# Mutating a minibinder against a site-specific DNA recombinase

The binder covers a mixed surface on a site-specific DNA recombinase from Lactobacillales: a short helix rich in phenylalanine and leucine, the exposed edge of a strand, and a charged loop beyond it. In the starting design, two helices of the 72-residue minibinder rest on the nonpolar patch, while a strand pairs with the target's.

Target sequence: MFITATNQLVEMKVEVMRNYSEMNEILFGTTELESEQGKLEDEINEVASLIEDCVNENARIVLDQADYEKRYNALVTRFDKSNSRLEEVKEQMFERQAKGMEVEQFLKELDKVGFVEKFDEELFLGLIEVVEVSREKRIVRFKDGSEIEV

Starting binder: STALERNLEEALFALRLLGAYVQENFDDDEFIRMDARDLLIFWRAIHAGFSIADAIAEVERQSGHPVRLPRQ

Predicted structure:
């Protein structure tokens, strides 16, 4: 039993680790956020250059100051919007990376052999009444009637 | 206490896997419902190397009832 169970656990751990690694990118990947980050960084650099050009033109030749201020303020607004969104994207990437690290930690604990043997299935069955998972929310109802949204 | 914490962590992990699968593969009017035995079957299937889709199918096979349901 022990040697056979250990060999089966090793084979299962390899398959579980492969499946979780593949799913980790889907669940907690940041590919679209990385793409948006690149676009925002490009926009920020472009607008910074346009602001510099705008300021330099005003310093070299006589311009209508109302028109100049309008153009300058529009560029500053573009710059501020892109920077604010970039901060949001970076925060979202950090949050997703932190969640992905939780998955990786779980896989490392599974690699420590005997993880399945320590799981108390009786406590599991005695705790949870039902779970419901939709696109909007994940709800756990416990046998004592309490609920949490995760 | 430690066993309880681990069981809660395992249940939360399984829910995260189901959540991601539902996000990618379900309509807004669909959901997963699993009782504790269903969730244990799912957990065992995941640890046995089943894909999430195959683990869900295994729950339905062993329990004899659907777990992918239309809303309401």

All structures and outcomes here are model predictions, and none has been tested experimentally. Each variant is made from, and compared with, the best design so far, called the incumbent. Mutations always belong to the binder.

1. E10 rests on target F119, E24 has no lasting contact, and I32 forms a backbone hydrogen bond with target V133. Do E10R, E24A and I32P weaken or strengthen the predicted grip? They weaken it, and no reliable pose emerges. Proline lacks the amide hydrogen used in strand pairing, making I32P a likely but unproven culprit.

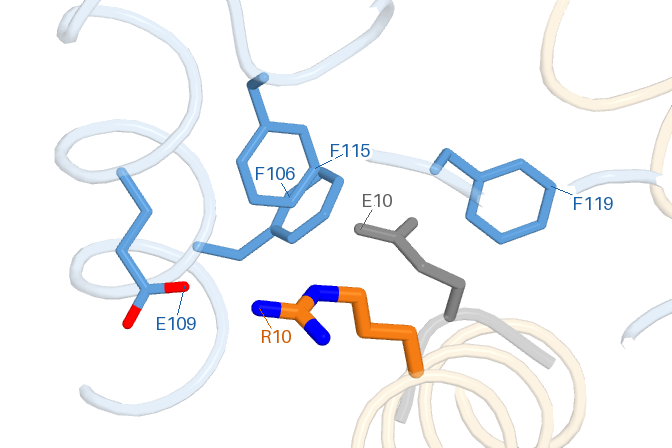
E10R near target F106, E109, F115 and F119, with the old side chain gray, the new one orange and target residues blue. Only one of the repeated predictions is pictured each time, with dashes for its possible hydrogen bonds; only those that persist from model to model count as bonds in the text.

2. N7 touches target F119 and L123 and hydrogen-bonds to the target backbone at D120, while L15 meets target V131. Is it true that the N7S, L15A variant is predicted to bind more poorly? No, it binds far more strongly in the model and becomes the incumbent. The binder shifts, with S7 against target F124 and A15 only grazing the surface. Binder R6, A11 and L12 gain target F119, I128 and V140, respectively. Smaller side chains probably let the first helix settle closer, though the two mutations share the credit.

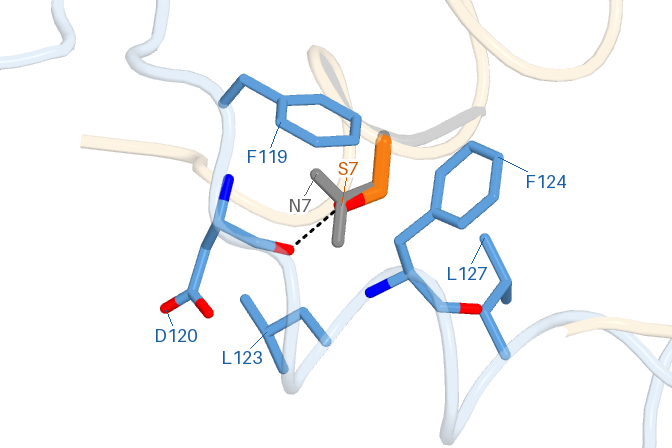
N7S beside target F119, D120, L123, F124 and L127.

3. L12 lies against target V140 and I148, and R44 forms a salt bridge with target E121. Should we expect L12D and R44L to leave binding intact? No, the prediction is much worse. D12 meets target V150, L44 meets target L9, and binder A11 loses target F124. A charge among nonpolar residues and a lost salt bridge could both be costly.

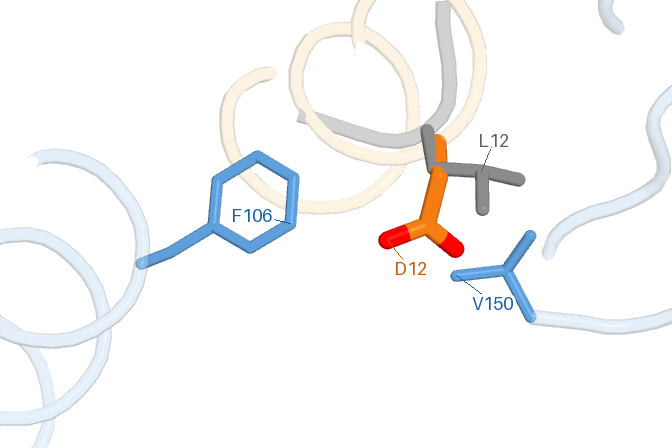
L12D with target F106 and V150.

4. L4 contacts target L127, while H47 has no regular partner. Do L4A and H47N compromise predicted binding? Yes, severely. The pose moves, A4 only brushes target L123 and L127, N47 skims target M12, and binder R6 loses target F119. These modest changes do not readily explain so large a drop.

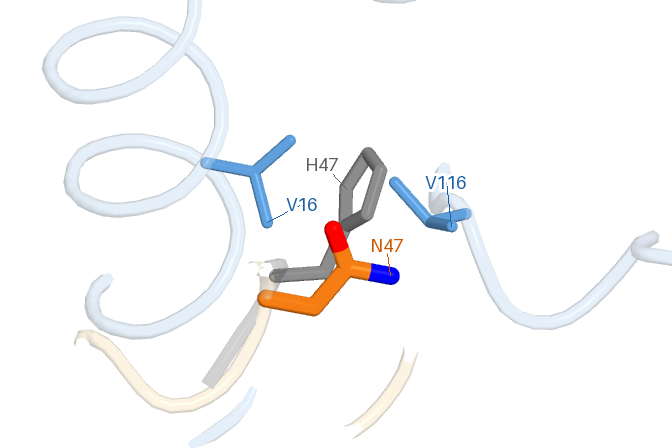
H47N with target V16 and V116.

5. L4 sits on target L127, L12 sits on target V140 and I148, and A20 has no steady contact. Would you expect L4A, L12A and A20G to loosen the hold? No, the modelled hold is about the same, and the incumbent stays. A12 touches target V150. Binder L8 and A11 pick up target I148 and V140, perhaps covering for the missing L12, while binder R6 and W43 lose target F119.

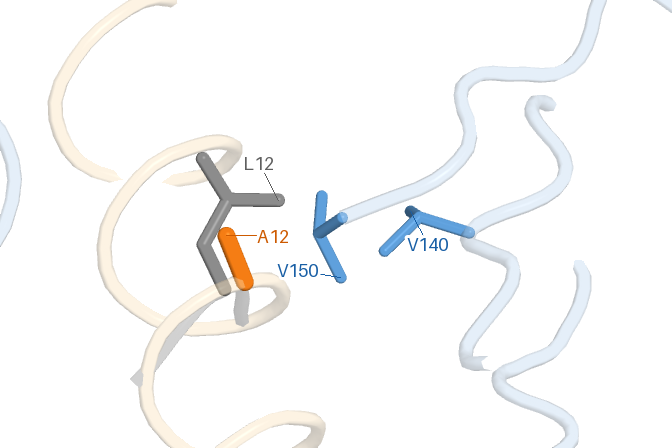
L12A beside target V140 and V150.

6. E9 lies near the like-charged target E117, L12 touches target V140 and I148, and W43 rests on target F119. Do E9R, L12A and W43R weaken or strengthen the grip? They strengthen it in the prediction, and all three carry forward in the new incumbent. R9 has no fixed partner, A12 meets target V150, and R43 keeps target F119, plausibly through its long nonpolar stem. Binder A36 gains target F124, and binder R16 hydrogen-bonds to the target backbone at V150, despite nearing the positive target R138. Relieving repulsion at position 9 may help, but no mutation is isolated.

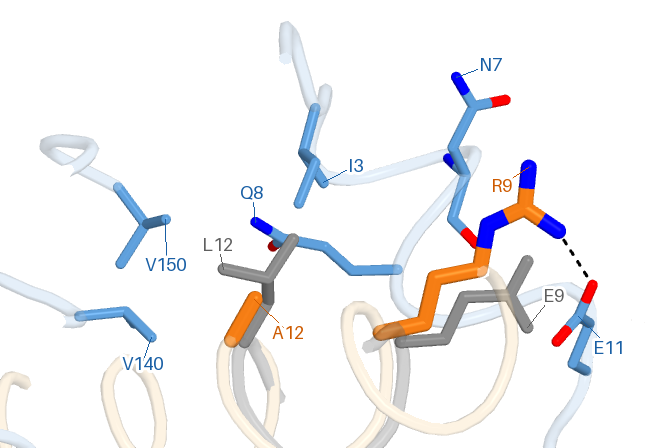
L12A and E9R with target N7, Q8, E11, V140 and V150.

7. R37 grazes target L125, and S63, on the third helix, has no lasting contact. Is the R37E, S63A variant predicted to bind more poorly than the incumbent? No, comparably, so neither mutation is kept. The pose shifts, E37 leans on target L125, and A63 remains uninvolved. Tolerating a charge reversal suggests that position 37 sits at the solvent-exposed rim.

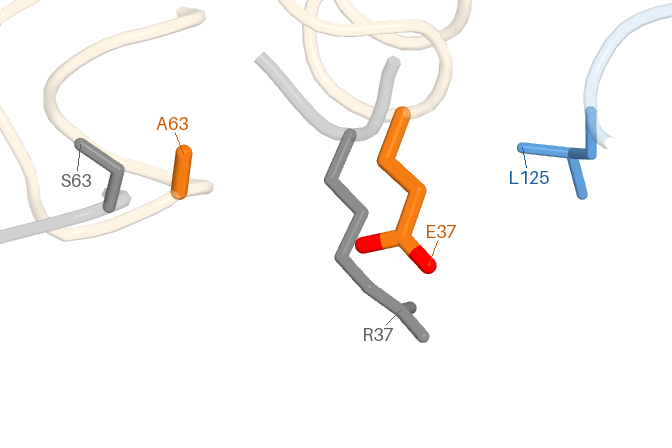
R37E and S63A, shown with target L125.

8. L4 still touches target L127, and S63 has no steady partner. Should we expect L4A and S63A to change binding? No, they leave it intact in the model. The binder moves, and A4 keeps only a glancing contact with target L123 and L127. This leucine appears dispensable, so its loss alone is unlikely to explain variant 4.

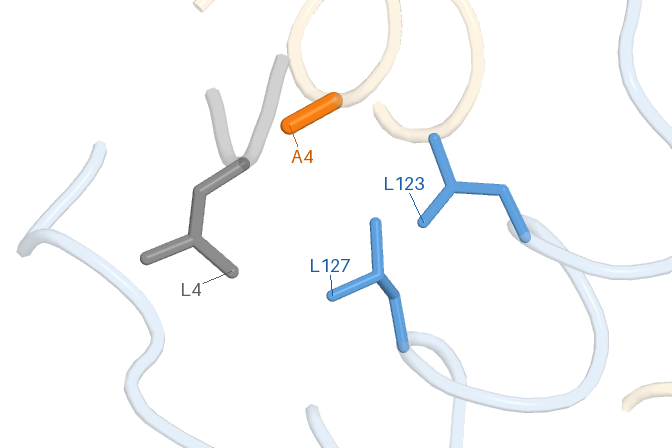
L4A beside target L123 and L127.

9. D35 brushes target E129 and V130, while S63 stays out of the interface. Do D35T and S63A compromise predicted binding? No, they match the incumbent, which stays. T35 makes the same faint contacts. In a shifted pose, binder A36 adds a backbone hydrogen bond with target E129 and binder Q23 leans on target R135, with no evident net benefit.

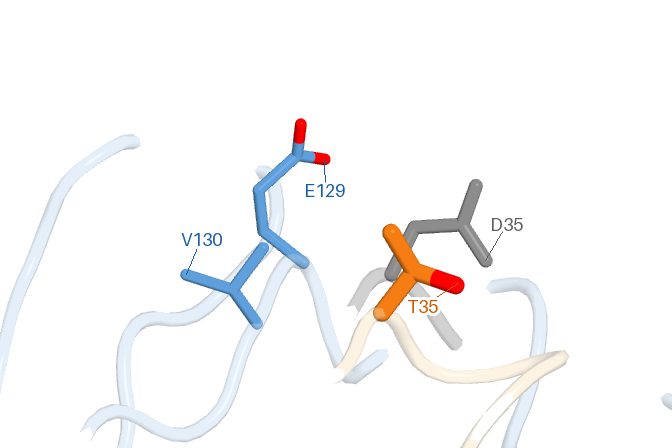
D35T beside target E129 and V130.

10. S7 touches target F124, A15 skims target V131, V133, R138 and V150, and L40 nestles among target F119, E121, F124 and L125. Would you expect S7N, A15L and L40A to loosen the hold? Yes, the predicted hold is far weaker, and no dependable pose is found. This variant undoes both mutations of variant 2 and trims a central leucine, so crowding and an emptied pocket may both contribute.

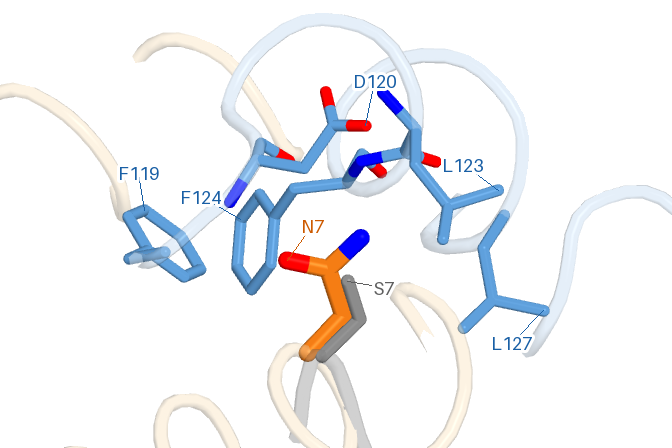
S7N with target F119, D120, L123, F124 and L127.

11. L4 contacts target L127, and R37 lightly touches target L125. Do L4A and R37E together weaken or strengthen the grip? Neither: the computed grip is essentially unchanged, and the incumbent remains. As the pose adjusts, A4 largely lets go, E37 rests on target L125, and binder L8 gains target I148. Both mutated positions again look peripheral.

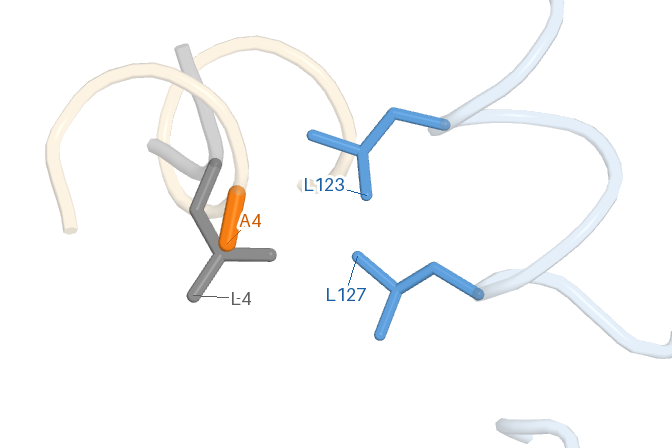
L4A near target L123 and L127.

12. A14, H47 and P70 all lack regular target contacts. Is it true that the A14L, H47N, P70R variant binds more poorly? No, predicted binding is comparable, and nothing carries forward. The new residues find no partners either. Binder S7 loses target F124, binder R16 loses its hydrogen bond, and binder R33 approaches the like-charged target R141. H47N is tolerated in this setting, which leaves variant 4 unexplained.

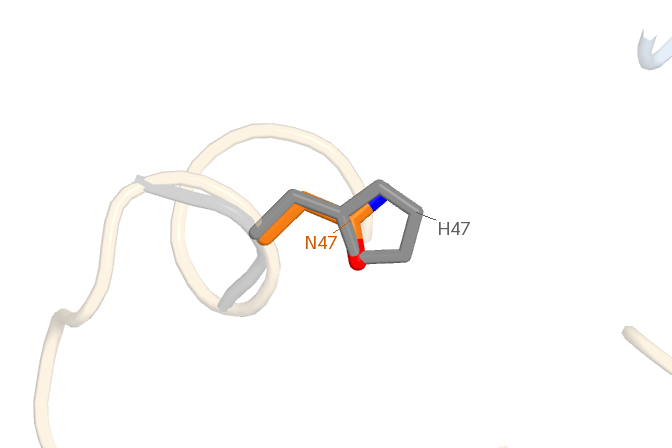
H47N, with no target residue close enough to be drawn.

13. R9 has no steady partner, while Q23 and F26 hydrogen-bond through their backbones to target R135. Should we expect R9L, Q23R and F26V to change binding? Yes, the model says for the worse. The pose shifts, L9 meets target F106, and V26 keeps its backbone bond. R23 loses that link to target R135 and forms a salt bridge with target E102, but sits near target R138. The lost bond and the repulsion may outweigh the new contacts.

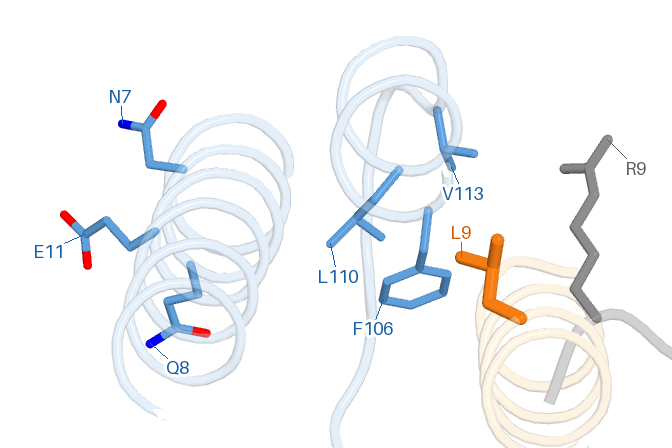
R9L with target F106, L110 and V113.

14. A3 grazes target L123, S7 lies against target F124, and A15 sits lightly over target V131, V133, R138 and V150. Do A3L, S7D and A15Y compromise predicted binding? Yes, heavily, and the model cannot place the binder with confidence. A charge against phenylalanine and a bulky ring in a tight space are both plausible causes. As in variant 10, positions 7 and 15 seem to prefer small residues.

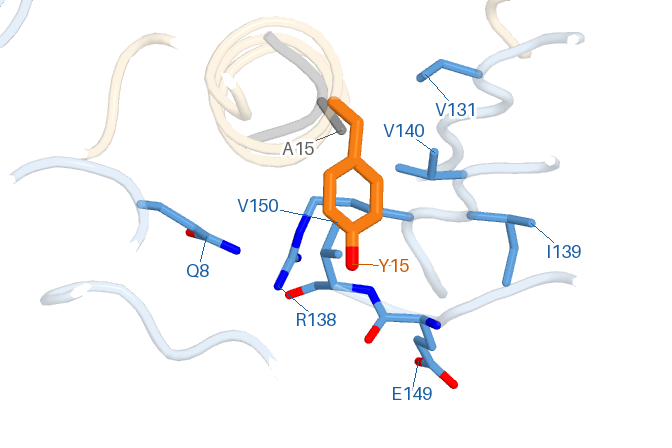
A15Y with target V131, R138, V140 and V150.

15. A20 has no lasting contact, and D35 skims target E129 and V130. Would you expect A20V and D35G to loosen the hold? No, the predicted hold is unchanged, and the incumbent stands. V20 reaches target F28, apparently to little effect. G35 still skims the same residues, suggesting that a side chain matters little there.

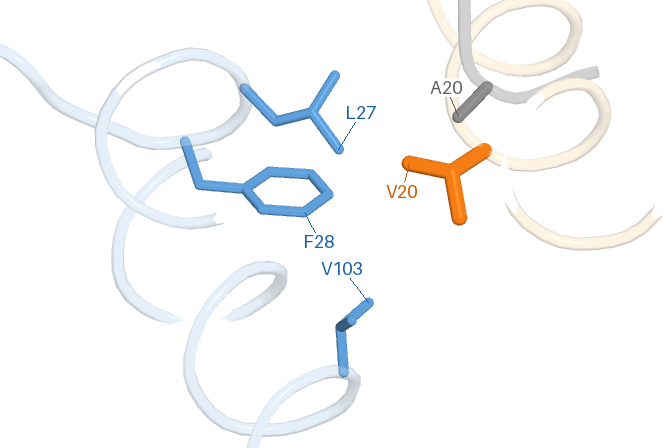
A20V with target L27, F28 and V103.

16. T2 touches target E117, and R6 hydrogen-bonds to that residue's backbone while lying on target F119. Do T2D and R6Y weaken or strengthen the modelled grip? They weaken it. D2 loses contact, and Y6 rests on target K118 and F119 without the hydrogen bond. Adding a negative charge and removing a positive one probably suits the acidic target E117 poorly.

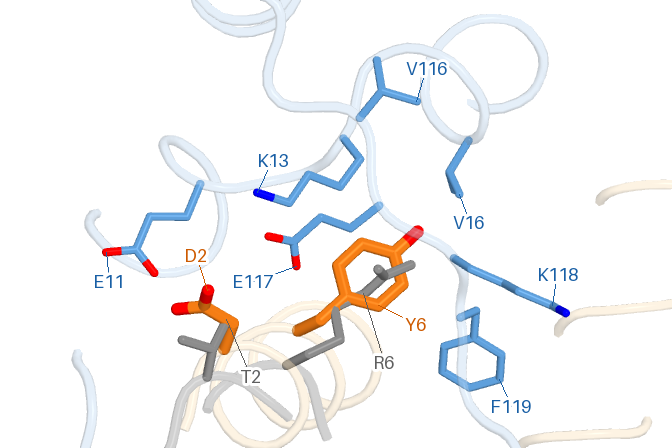
R6Y and T2D with target E117, K118 and F119.

17. E10 rests on target F119, V22 fits against target V133, S134 and R135, and E30 brushes target S134. Is the E10L, V22N, E30M variant predicted to bind more poorly? Yes, it is. L10 adds target F124 and M30 remains marginal, but N22 hardly reaches the valine's former partners. Binder A11, A12 and L18 also lose contacts. A polar residue replacing well-seated V22 is a likely cause, though it is not tested alone.

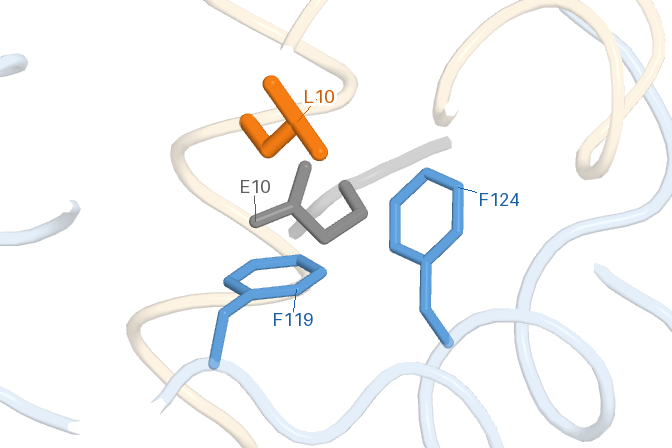
E10L beside target F119 and F124.

18. R9 has no fixed partner, F26 bonds through its backbone to target R135, and F31 lies on target E132 and S134. Should we expect R9E, F26L and F31L to leave binding intact? Yes, the prediction holds level, and the incumbent stays. In a shifted pose, E9 grazes target F115, L26 keeps the backbone bond, and L31 retains target S134. Neither aromatic ring seems essential, and the return of glutamate casts doubt on charge relief as the explanation for variant 6.

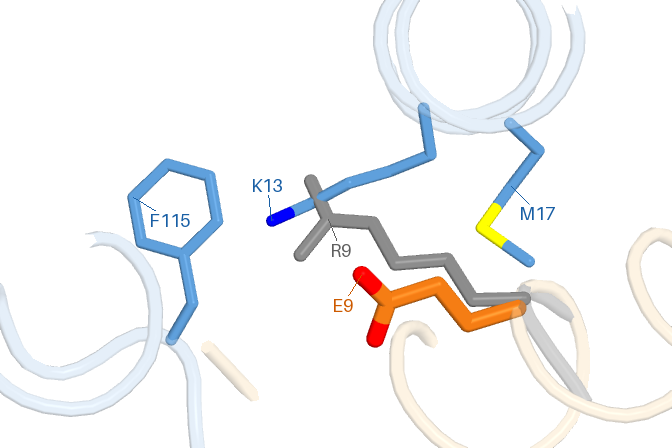
R9E with target K13, M17 and F115.

19. R9 lacks a regular contact, and F13 lies against target V16 and Y20. Do R9A and F13S compromise predicted binding? No, they roughly match the incumbent without replacing it. A9 brushes target V113, S13 brushes target L110, and binder A12 loses target V150. The contact between F13 and the target's long helix appears optional.

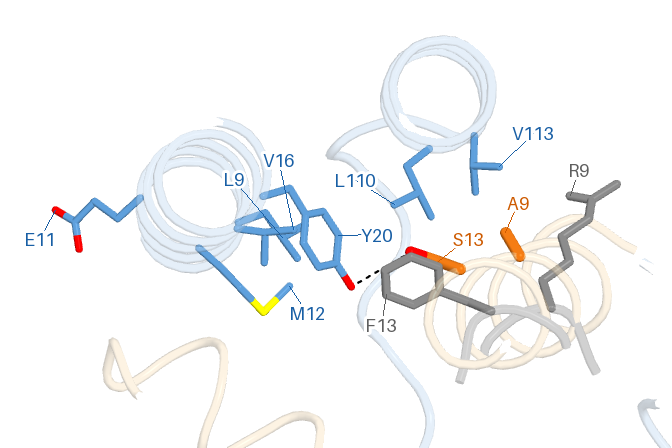
F13S and R9A with target V16, Y20, L110 and V113.

The best design is variant 6, which carries N7S, E9R, L12A, L15A and W43R. It is predicted to bind far better than the starting design, with a confidently modelled interface.

Final binder: STALERSLREAAFAARLLGAYVQENFDDDEFIRMDARDLLIFRRAIHAGFSIADAIAEVERQSGHPVRLPRQ

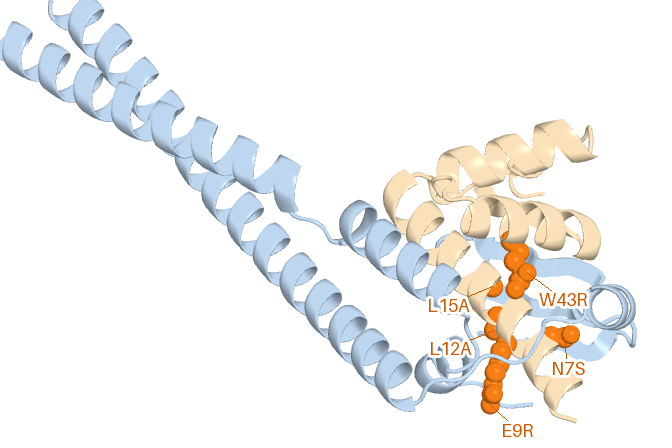
The final complex, with the target pale blue, the binder pale orange and side chains that differ from the start as orange spheres.

The predictions favor a binder that lies close over the target's nonpolar patch. That means small, uncharged residues at binder positions 7 and 15, with alanine also fitting at 11 and 12. Binder A36, L39 and L40 supply nonpolar cover around target F124, while R6, E10 and R43 lay long side chains on target F119. Binder L18 and V22 give nonpolar support at target V133.

The favored design also pairs the backbone of binder I32 and M34 with target V133 and V131. Around the edge, binder D28, R33, R44 and R71 form salt bridges with target R135, E132, E121 and E136, respectively, although their individual worth is untested. Binder positions 4, 9, 13, 20, 35, 37 and 63 appear more forgiving.

Since mutations always came in groups, the warnings are inferences. The predictions argue against proline in the pairing strand, bulk at position 15, aspartate at 2, 7 or 12, a polar residue at 22, and giving up R6, Q23, L40 or R44.